# Mutating a minibinder against the PpiC domain of SurA

The target is the PpiC domain of the chaperone SurA from Methylobacillus flagellatus: VDQTHVRHILIKLSEVVSELEAEQKINSIKERLDHGADFAELARQYSEDASANNGGDLGWTNAGDTVPAFEKAMNALDINEISAPVRTPFGWHIIQVLE

The starting design is an 86-residue minibinder: MKFTDFARELAKELMELEREYSGKGSEEAHREFLRKMREIYRRFRSRHPDVKGGYAADFRSTIMSAKSYKEARGFVHRYYEEFYPQ

A model of the two together, with the target as the first chain:
Amino acid sequence: VDQTHVRHILIKLSEVVSELEAEQKINSIKERLDHGADFAELARQYSEDASANNGGDLGWTNAGDTVPAFEKAMNALDINEISAPVRTPFGWHIIQVLE
Amino acid sequence: MKFTDFARELAKELMELEREYSGKGSEEAHREFLRKMREIYRRFRSRHPDVKGGYAADFRSTIMSAKSYKEARGFVHRYYEEFYPQ
Repeated sequence: VDQTHVRHILIKLSEVVSELEAEQKINSIKERLDHGADFAELARQYSEDASANNGGDLGWTNAGDTVPAFEKAMNALDINEISAPVRTPFGWHIIQVLE
Repeated sequence: MKFTDFARELAKELMELEREYSGKGSEEAHREFLRKMREIYRRFRSRHPDVKGGYAADFRSTIMSAKSYKEARGFVHRYYEEFYPQ
């Protein structure tokens, strides 16, 4: 059974954070990552998921452990590749496969 | 039971609840919806204590932290559509 070691950054949608606002924030974070910013530091600083305190690290995940949109994006990544922004019911994510 | 199986069933039941309340505009009805939504989630966890996963988003936090009917309804619809696309 294949497992994927993955980390991510989440900007949540809410009544007060619009689709456009969340998208702009995640795009800004992606740009910073593309210019060499540290993923774990950005996750601690900006991610709204509980994993933020651990650099966005979700540990080893199995098929069926995440919602379909997240899993599809994660499975398309090479090791160490950082995704484009990914939309799920929770908001906008950036995903990186570590192993 | 996989997380996605749990999530799919939860999404269906939450949508059924939302449909029951969609024509009700009172604050009392909206508070009752939020209470029942949280009750449904707790019942699902009780029935499926061995379900692991939910990575990348915490359903418990999302469901328990919803502050308004509008926010909760929006989540329920987006979530349902993730598993039951049109």

The site on the target includes a loop from Ala63 to Val67, the helical residues Pro68 to Phe70, and a loop carrying Pro89 and Phe90. Leu10, Leu13, Glu15 and Asp49 also contribute.

Nothing here is measured: the structures are predicted, and each change in binding reflects how a model rates the variant's interface. Each round mutates the baseline, meaning the best design so far.

## Helices 1 and 4 against the target's loops

With phenylalanine 3 to tyrosine and arginine 78 to glycine, the binder is predicted to bind less avidly. In the baseline, Phe3 on helix 1 lies against target Gly64 to Val67, while Arg78 on helix 4 touches target Leu13 and hydrogen bonds to the backbone of Pro89. The variant has no reliable pose, and this round alone cannot apportion the loss.

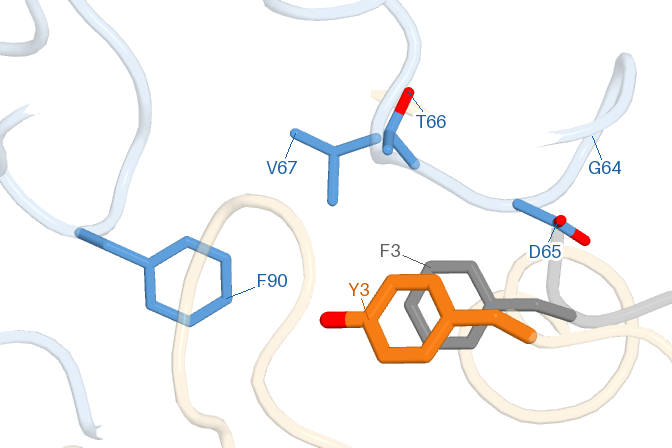
Phenylalanine 3 (gray) to tyrosine (orange), with target Gly64 to Val67 and Phe90 in blue. Only one of the repeated predictions is pictured each time, with dashes for its possible hydrogen bonds; the text counts only contacts that most of the models share.

With lysine 70 to leucine in place, the binder underperforms the baseline in the prediction. Its Lys70, on helix 4, only grazes target Glu15, and the variant cannot be placed with confidence. A lost charge attraction is possible, but so faint a contact explains little.

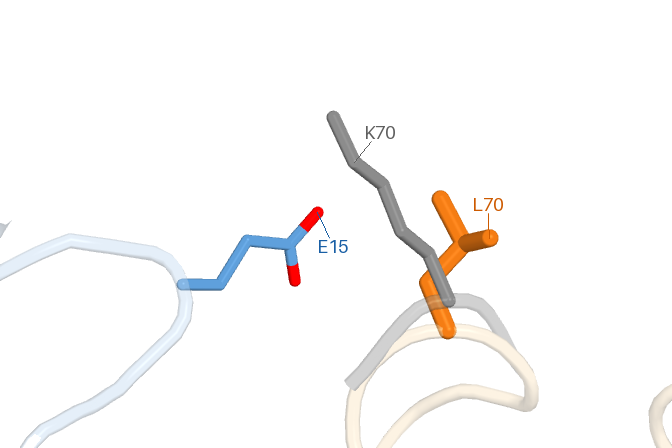
Lysine 70 to leucine, laid onto the baseline's pose near target Glu15.

Consider phenylalanine 3 to alanine together with glutamate 71 to lysine. Relative to the baseline, predicted affinity is lowered. Alanine removes the ring that meets the target's Gly64 loop, while lysine reverses a negative charge on helix 4 near target Glu15. The reversal looks helpful on paper, but the resulting pose is uncertain and the two effects cannot be separated.

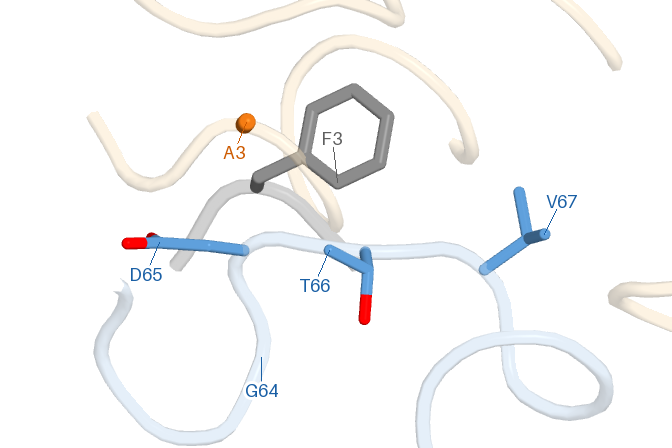
Phenylalanine 3 to alanine, beside target Gly64 to Val67.

It seems that glutamate 82 to leucine is unfavorable to modelled binding. Binder Glu82, on helix 4, rests against target Val67, Pro68, Ala69 and Pro89 and hydrogen bonds to the Ala69 backbone. A leucine side chain cannot make that bond, which may be why no convincing pose emerges.

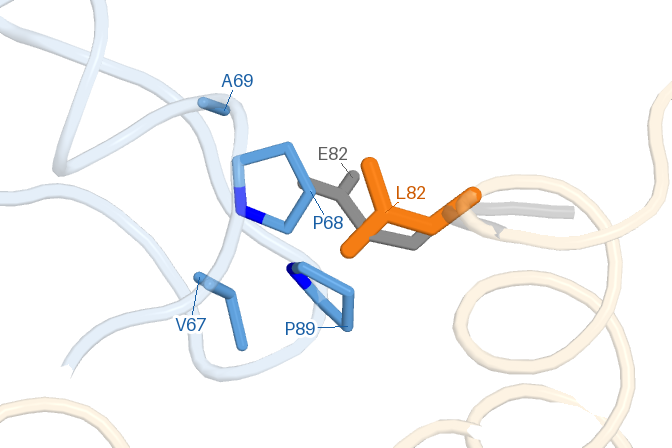
Glutamate 82 to leucine, with target Val67, Pro68, Ala69 and Pro89.

For phenylalanine 3 to tyrosine alone, the computed result is near parity with the baseline, which stays unchanged. Tyr3 keeps target Asp65 and Thr66 but gives up Gly64 and Val67, and binder Phe59 leaves target Phe90. Since tyrosine is tolerated, the first round's loss probably owes more to removing binder Arg78.

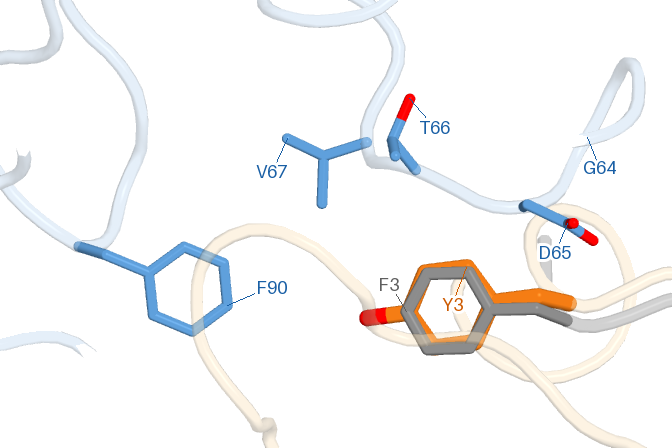
Phenylalanine 3 to tyrosine, with target Gly64 to Val67 and Phe90.

## Around target Phe90 and Glu15

With phenylalanine 59 to leucine and serine 68 to arginine, the binder is expected to bind more avidly, and both mutations enter the baseline. Leu59 on helix 3 meets target Phe90, as the ring did. In a binder loop, Arg68 replaces serine's hydrogen bond to target Glu15 with a salt bridge. That pairing may outweigh contacts lost at binder Phe3 and Tyr55, although neither mutation is tested alone.

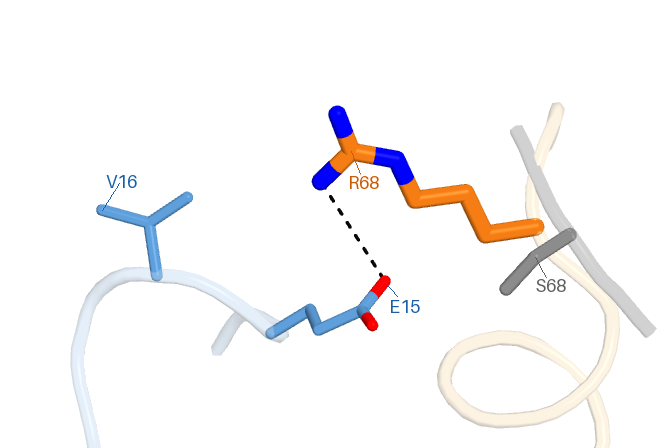
Serine 68 to arginine, near target Glu15 and Val16.

With aspartate 58 to leucine in place, the binder outperforms the baseline in predicted binding, and the mutation is kept. On helix 3, Asp58 hardly reaches target Asp49, whereas the binder's new Leu58 settles against target Leu10 and Phe90. A nonpolar side chain plausibly suits this patch better than one acid beside another. Nearby, binder Tyr55 gains target Thr66, Val67 and Phe70, while binder Ala56 and Ala57 lose contacts.

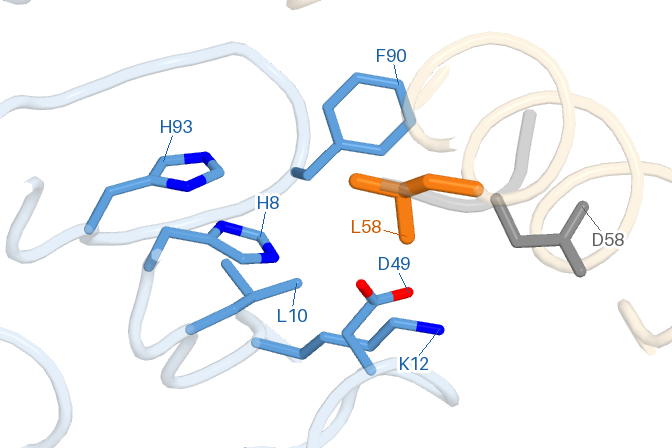
Aspartate 58 to leucine, with target residues including Leu10, Asp49 and Phe90.

Consider phenylalanine 75 to arginine. Predicted affinity falls far below the baseline's. Phe75, on binder helix 4, covers target Pro89 and Phe90, and the arginine variant finds no dependable pose. A flexible, charged side chain is probably a poor partner for those nonpolar rings.

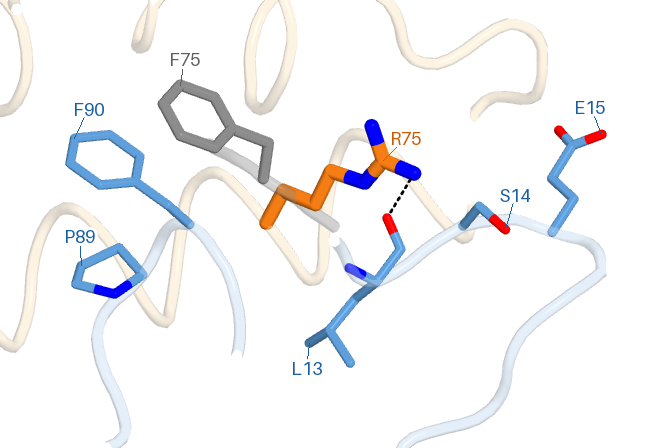
Phenylalanine 75 to arginine, with target Leu13 to Glu15, Pro89 and Phe90.

Phenylalanine 75 to valine, placed in the baseline, appears strongly unfavorable to computed binding. Val75 makes no lasting contact with the target, although binder Tyr79 now touches target Phe90. Together, the two substitutions suggest that this position needs reach as well as nonpolar character.

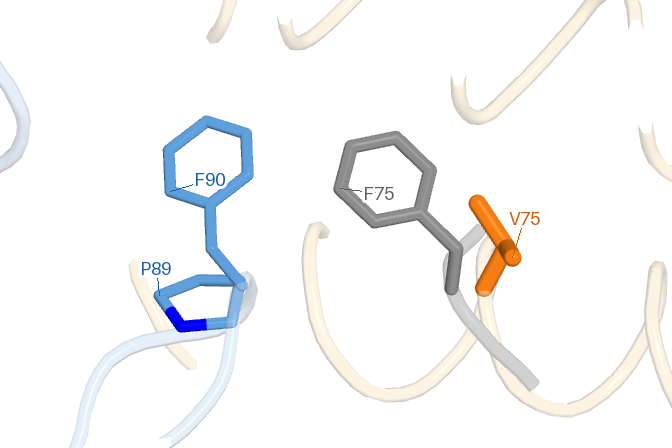
Phenylalanine 75 to valine, beside target Pro89 and Phe90.

## Around target Val67 and Pro89

For glutamate 82 to phenylalanine, the predicted result is a large loss relative to the baseline. The ring touches target Val67, Pro68, Ala69 and Pro89, but the hydrogen bond to the Ala69 backbone is gone, and binder Arg78 and Phe83 each lose some packing. Bulk apparently cannot replace that polar contact.

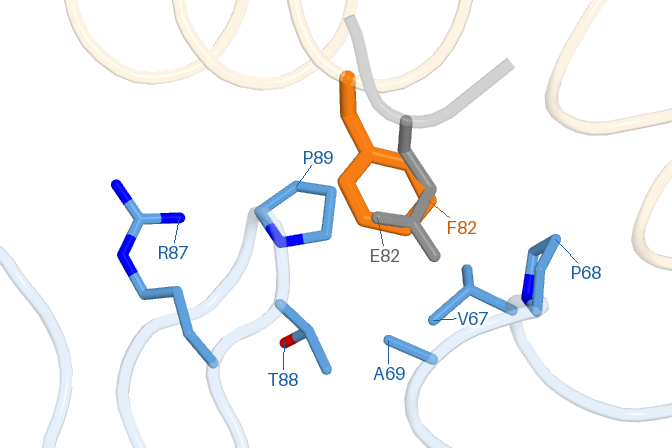
Glutamate 82 to phenylalanine, with target Val67 to Ala69 and Arg87 to Pro89.

With tyrosine 55 to aspartate, the modelled binder may well bind less avidly. Tyr55, on helix 3, lies among target Thr66, Val67, Phe70 and Phe90 and hydrogen bonds to His93. Asp55 bonds to the target backbone at Asp65 and Val67 but no longer packs against Val67, Phe70 or His93. The new bonds seem too little to repay placing a charge in largely nonpolar surroundings.

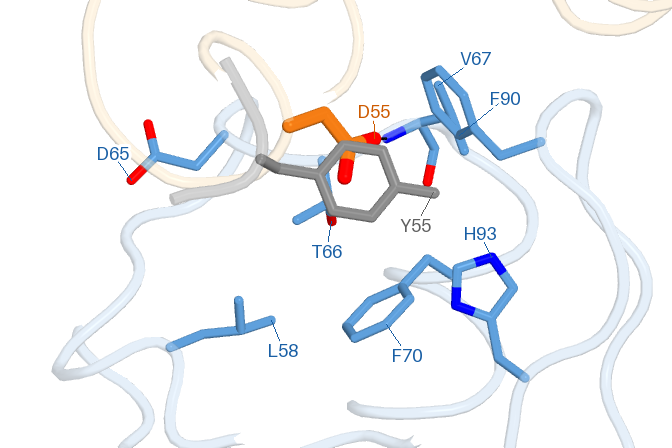
Tyrosine 55 to aspartate, with target Asp65 to Val67, Phe70, Phe90 and His93.

With glutamate 82 to asparagine in place, the binder is predicted to underperform the baseline. Asn82 retains only target Pro89, losing Val67, Pro68 and the bond to Ala69. Polarity alone seems insufficient, perhaps because asparagine is shorter and uncharged.

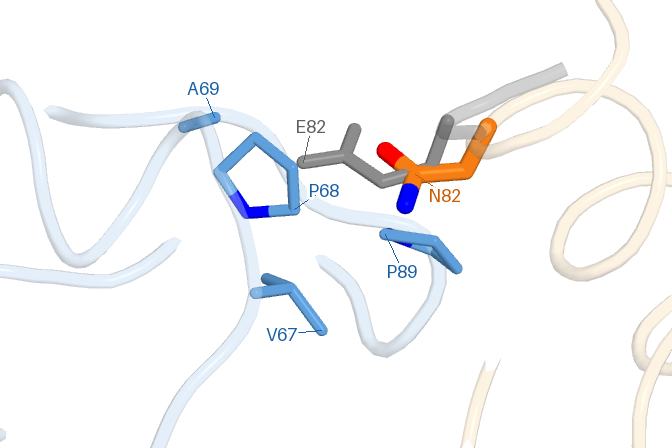
Glutamate 82 to asparagine, with target Val67, Pro68, Ala69 and Pro89.

Consider tyrosine 79 to leucine. Predicted affinity is greatly raised, and this variant becomes the baseline. On binder helix 4, Tyr79 merely brushes target Pro89, whereas Leu79 packs against it. The smaller, branched side chain may fit the proline better, though this modest change, accompanied by lost contacts at binder Glu71 and Phe83, does not fully explain so large a gain.

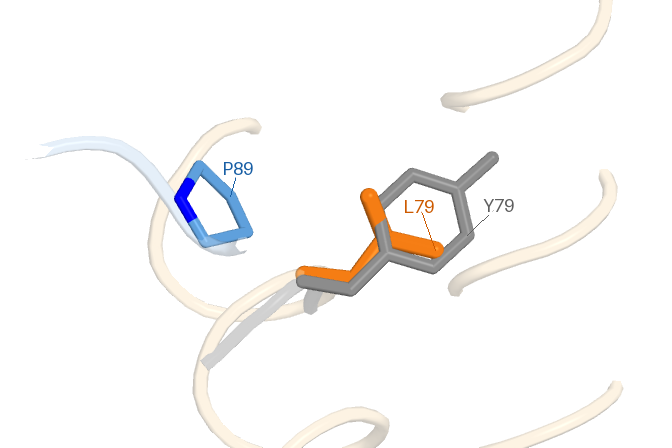
Tyrosine 79 to leucine, beside target Pro89.

It seems that tyrosine 55 to methionine is favorable to predicted binding, so it is carried forward. Met55 keeps target Thr66, Val67, Phe70 and Phe90 and lets go of His93. Unlike aspartate, methionine preserves the nonpolar packing, and its flexibility may allow an easier fit than tyrosine's ring.

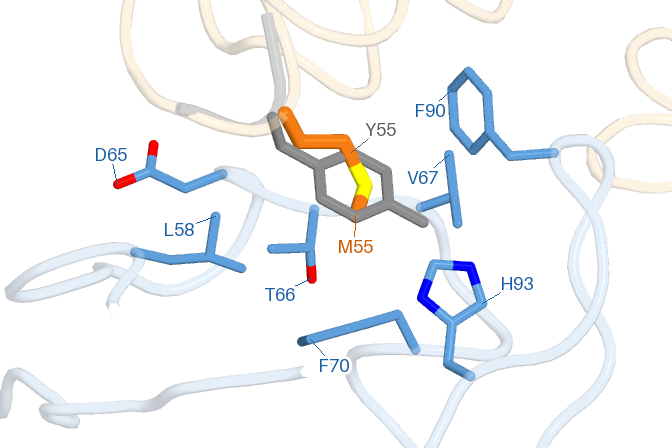
Tyrosine 55 to methionine, with target Thr66, Val67, Phe70, Phe90 and His93.

## Across binder helices 2, 1 and 4

For methionine 37 to phenylalanine, computed binding is about level with the baseline, and the mutation is not kept. Neither side chain at this helix 2 position makes steady contact with the target, which fits the lack of effect.

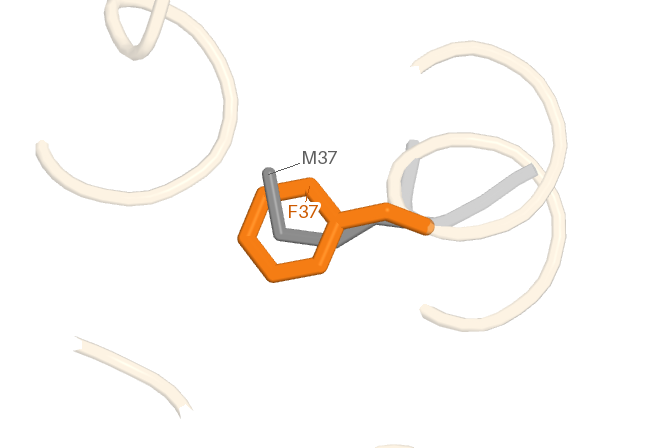
Methionine 37 to phenylalanine, with no target residue close enough to draw.

With phenylalanine 3 to threonine, the binder is expected to bind less avidly. Thr3 keeps the backbone hydrogen bond to target Gly64 and contact with Asp65, but loses Thr66 and Val67. Given that tyrosine is tolerated in an earlier baseline, an aromatic ring probably helps span this loop.

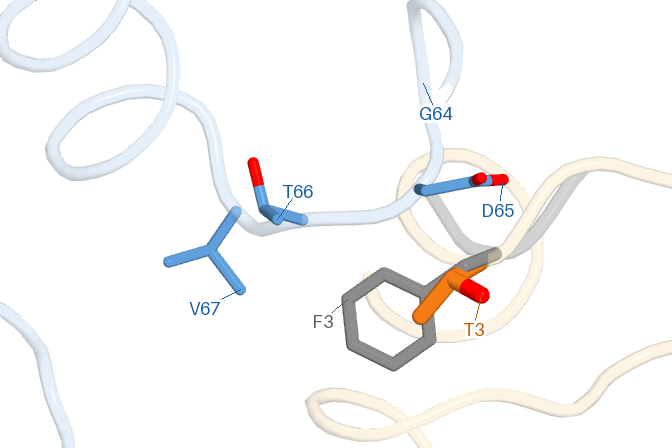
Phenylalanine 3 to threonine, beside target Gly64 to Val67.

With glutamate 71 to arginine and glutamate 82 to methionine in place, the binder falls short of the baseline in the prediction. Where Glu71 scarcely meets target Glu15, Arg71 contacts both Ser14 and Glu15. Met82 keeps target Val67, Pro68 and Pro89 but loses Ala69 and its hydrogen bond. The other position 82 variants make methionine the likelier cause, though this round does not isolate it.

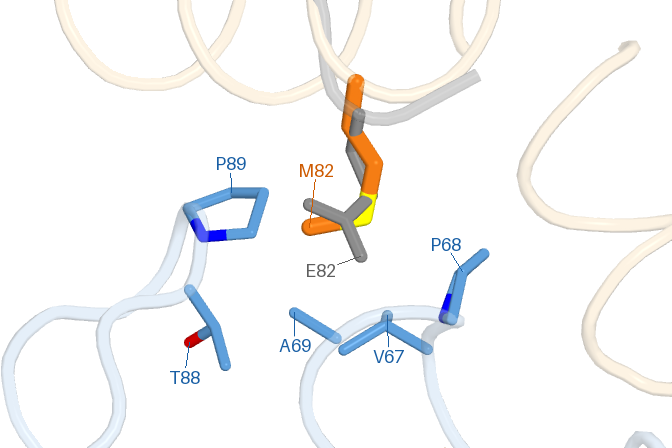
Glutamate 82 to methionine, with target Val67 to Ala69, Thr88 and Pro89.

## The whole interface

The best design carries tyrosine 55 to methionine, aspartate 58 to leucine, phenylalanine 59 to leucine, serine 68 to arginine and tyrosine 79 to leucine. Its interface is modelled with confidence, and its predicted binding is far better than the starting design's.

Its sequence is: MKFTDFARELAKELMELEREYSGKGSEEAHREFLRKMREIYRRFRSRHPDVKGGMAALLRSTIMSAKRYKEARGFVHRLYEEFYPQ

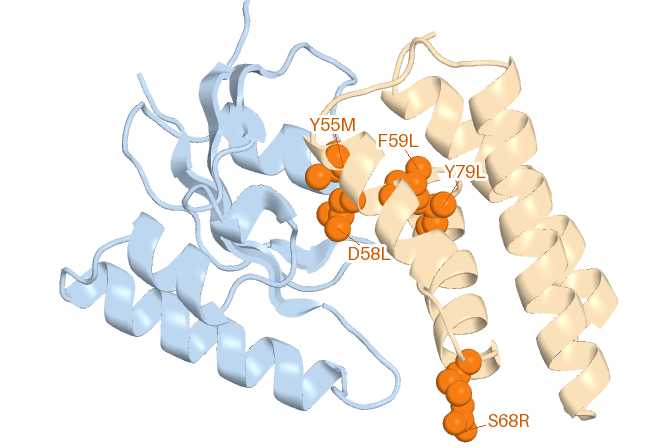
The whole complex, with the target pale blue, the binder pale orange and side chains that differ from the start as orange spheres.

The predictions favor a nonpolar surface around target Pro89 and Phe90. On the binder, that means flexible Met55, leucines at 58 and 79, and the large ring of Phe75. Binder Leu59 and Arg68 are favored as a pair, with the arginine bridging to target Glu15.

They also favor an aromatic residue at binder position 3 along the target's Gly64 loop, and two side chains that hydrogen bond to the target backbone: binder Glu82 to Ala69 and, less certainly, binder Arg78 to Pro89. They argue against a small residue at binder position 3, aspartate at 55 or 58, leucine at 70, a small or charged residue at 75, and trading Glu82 for a nonpolar or shorter side chain.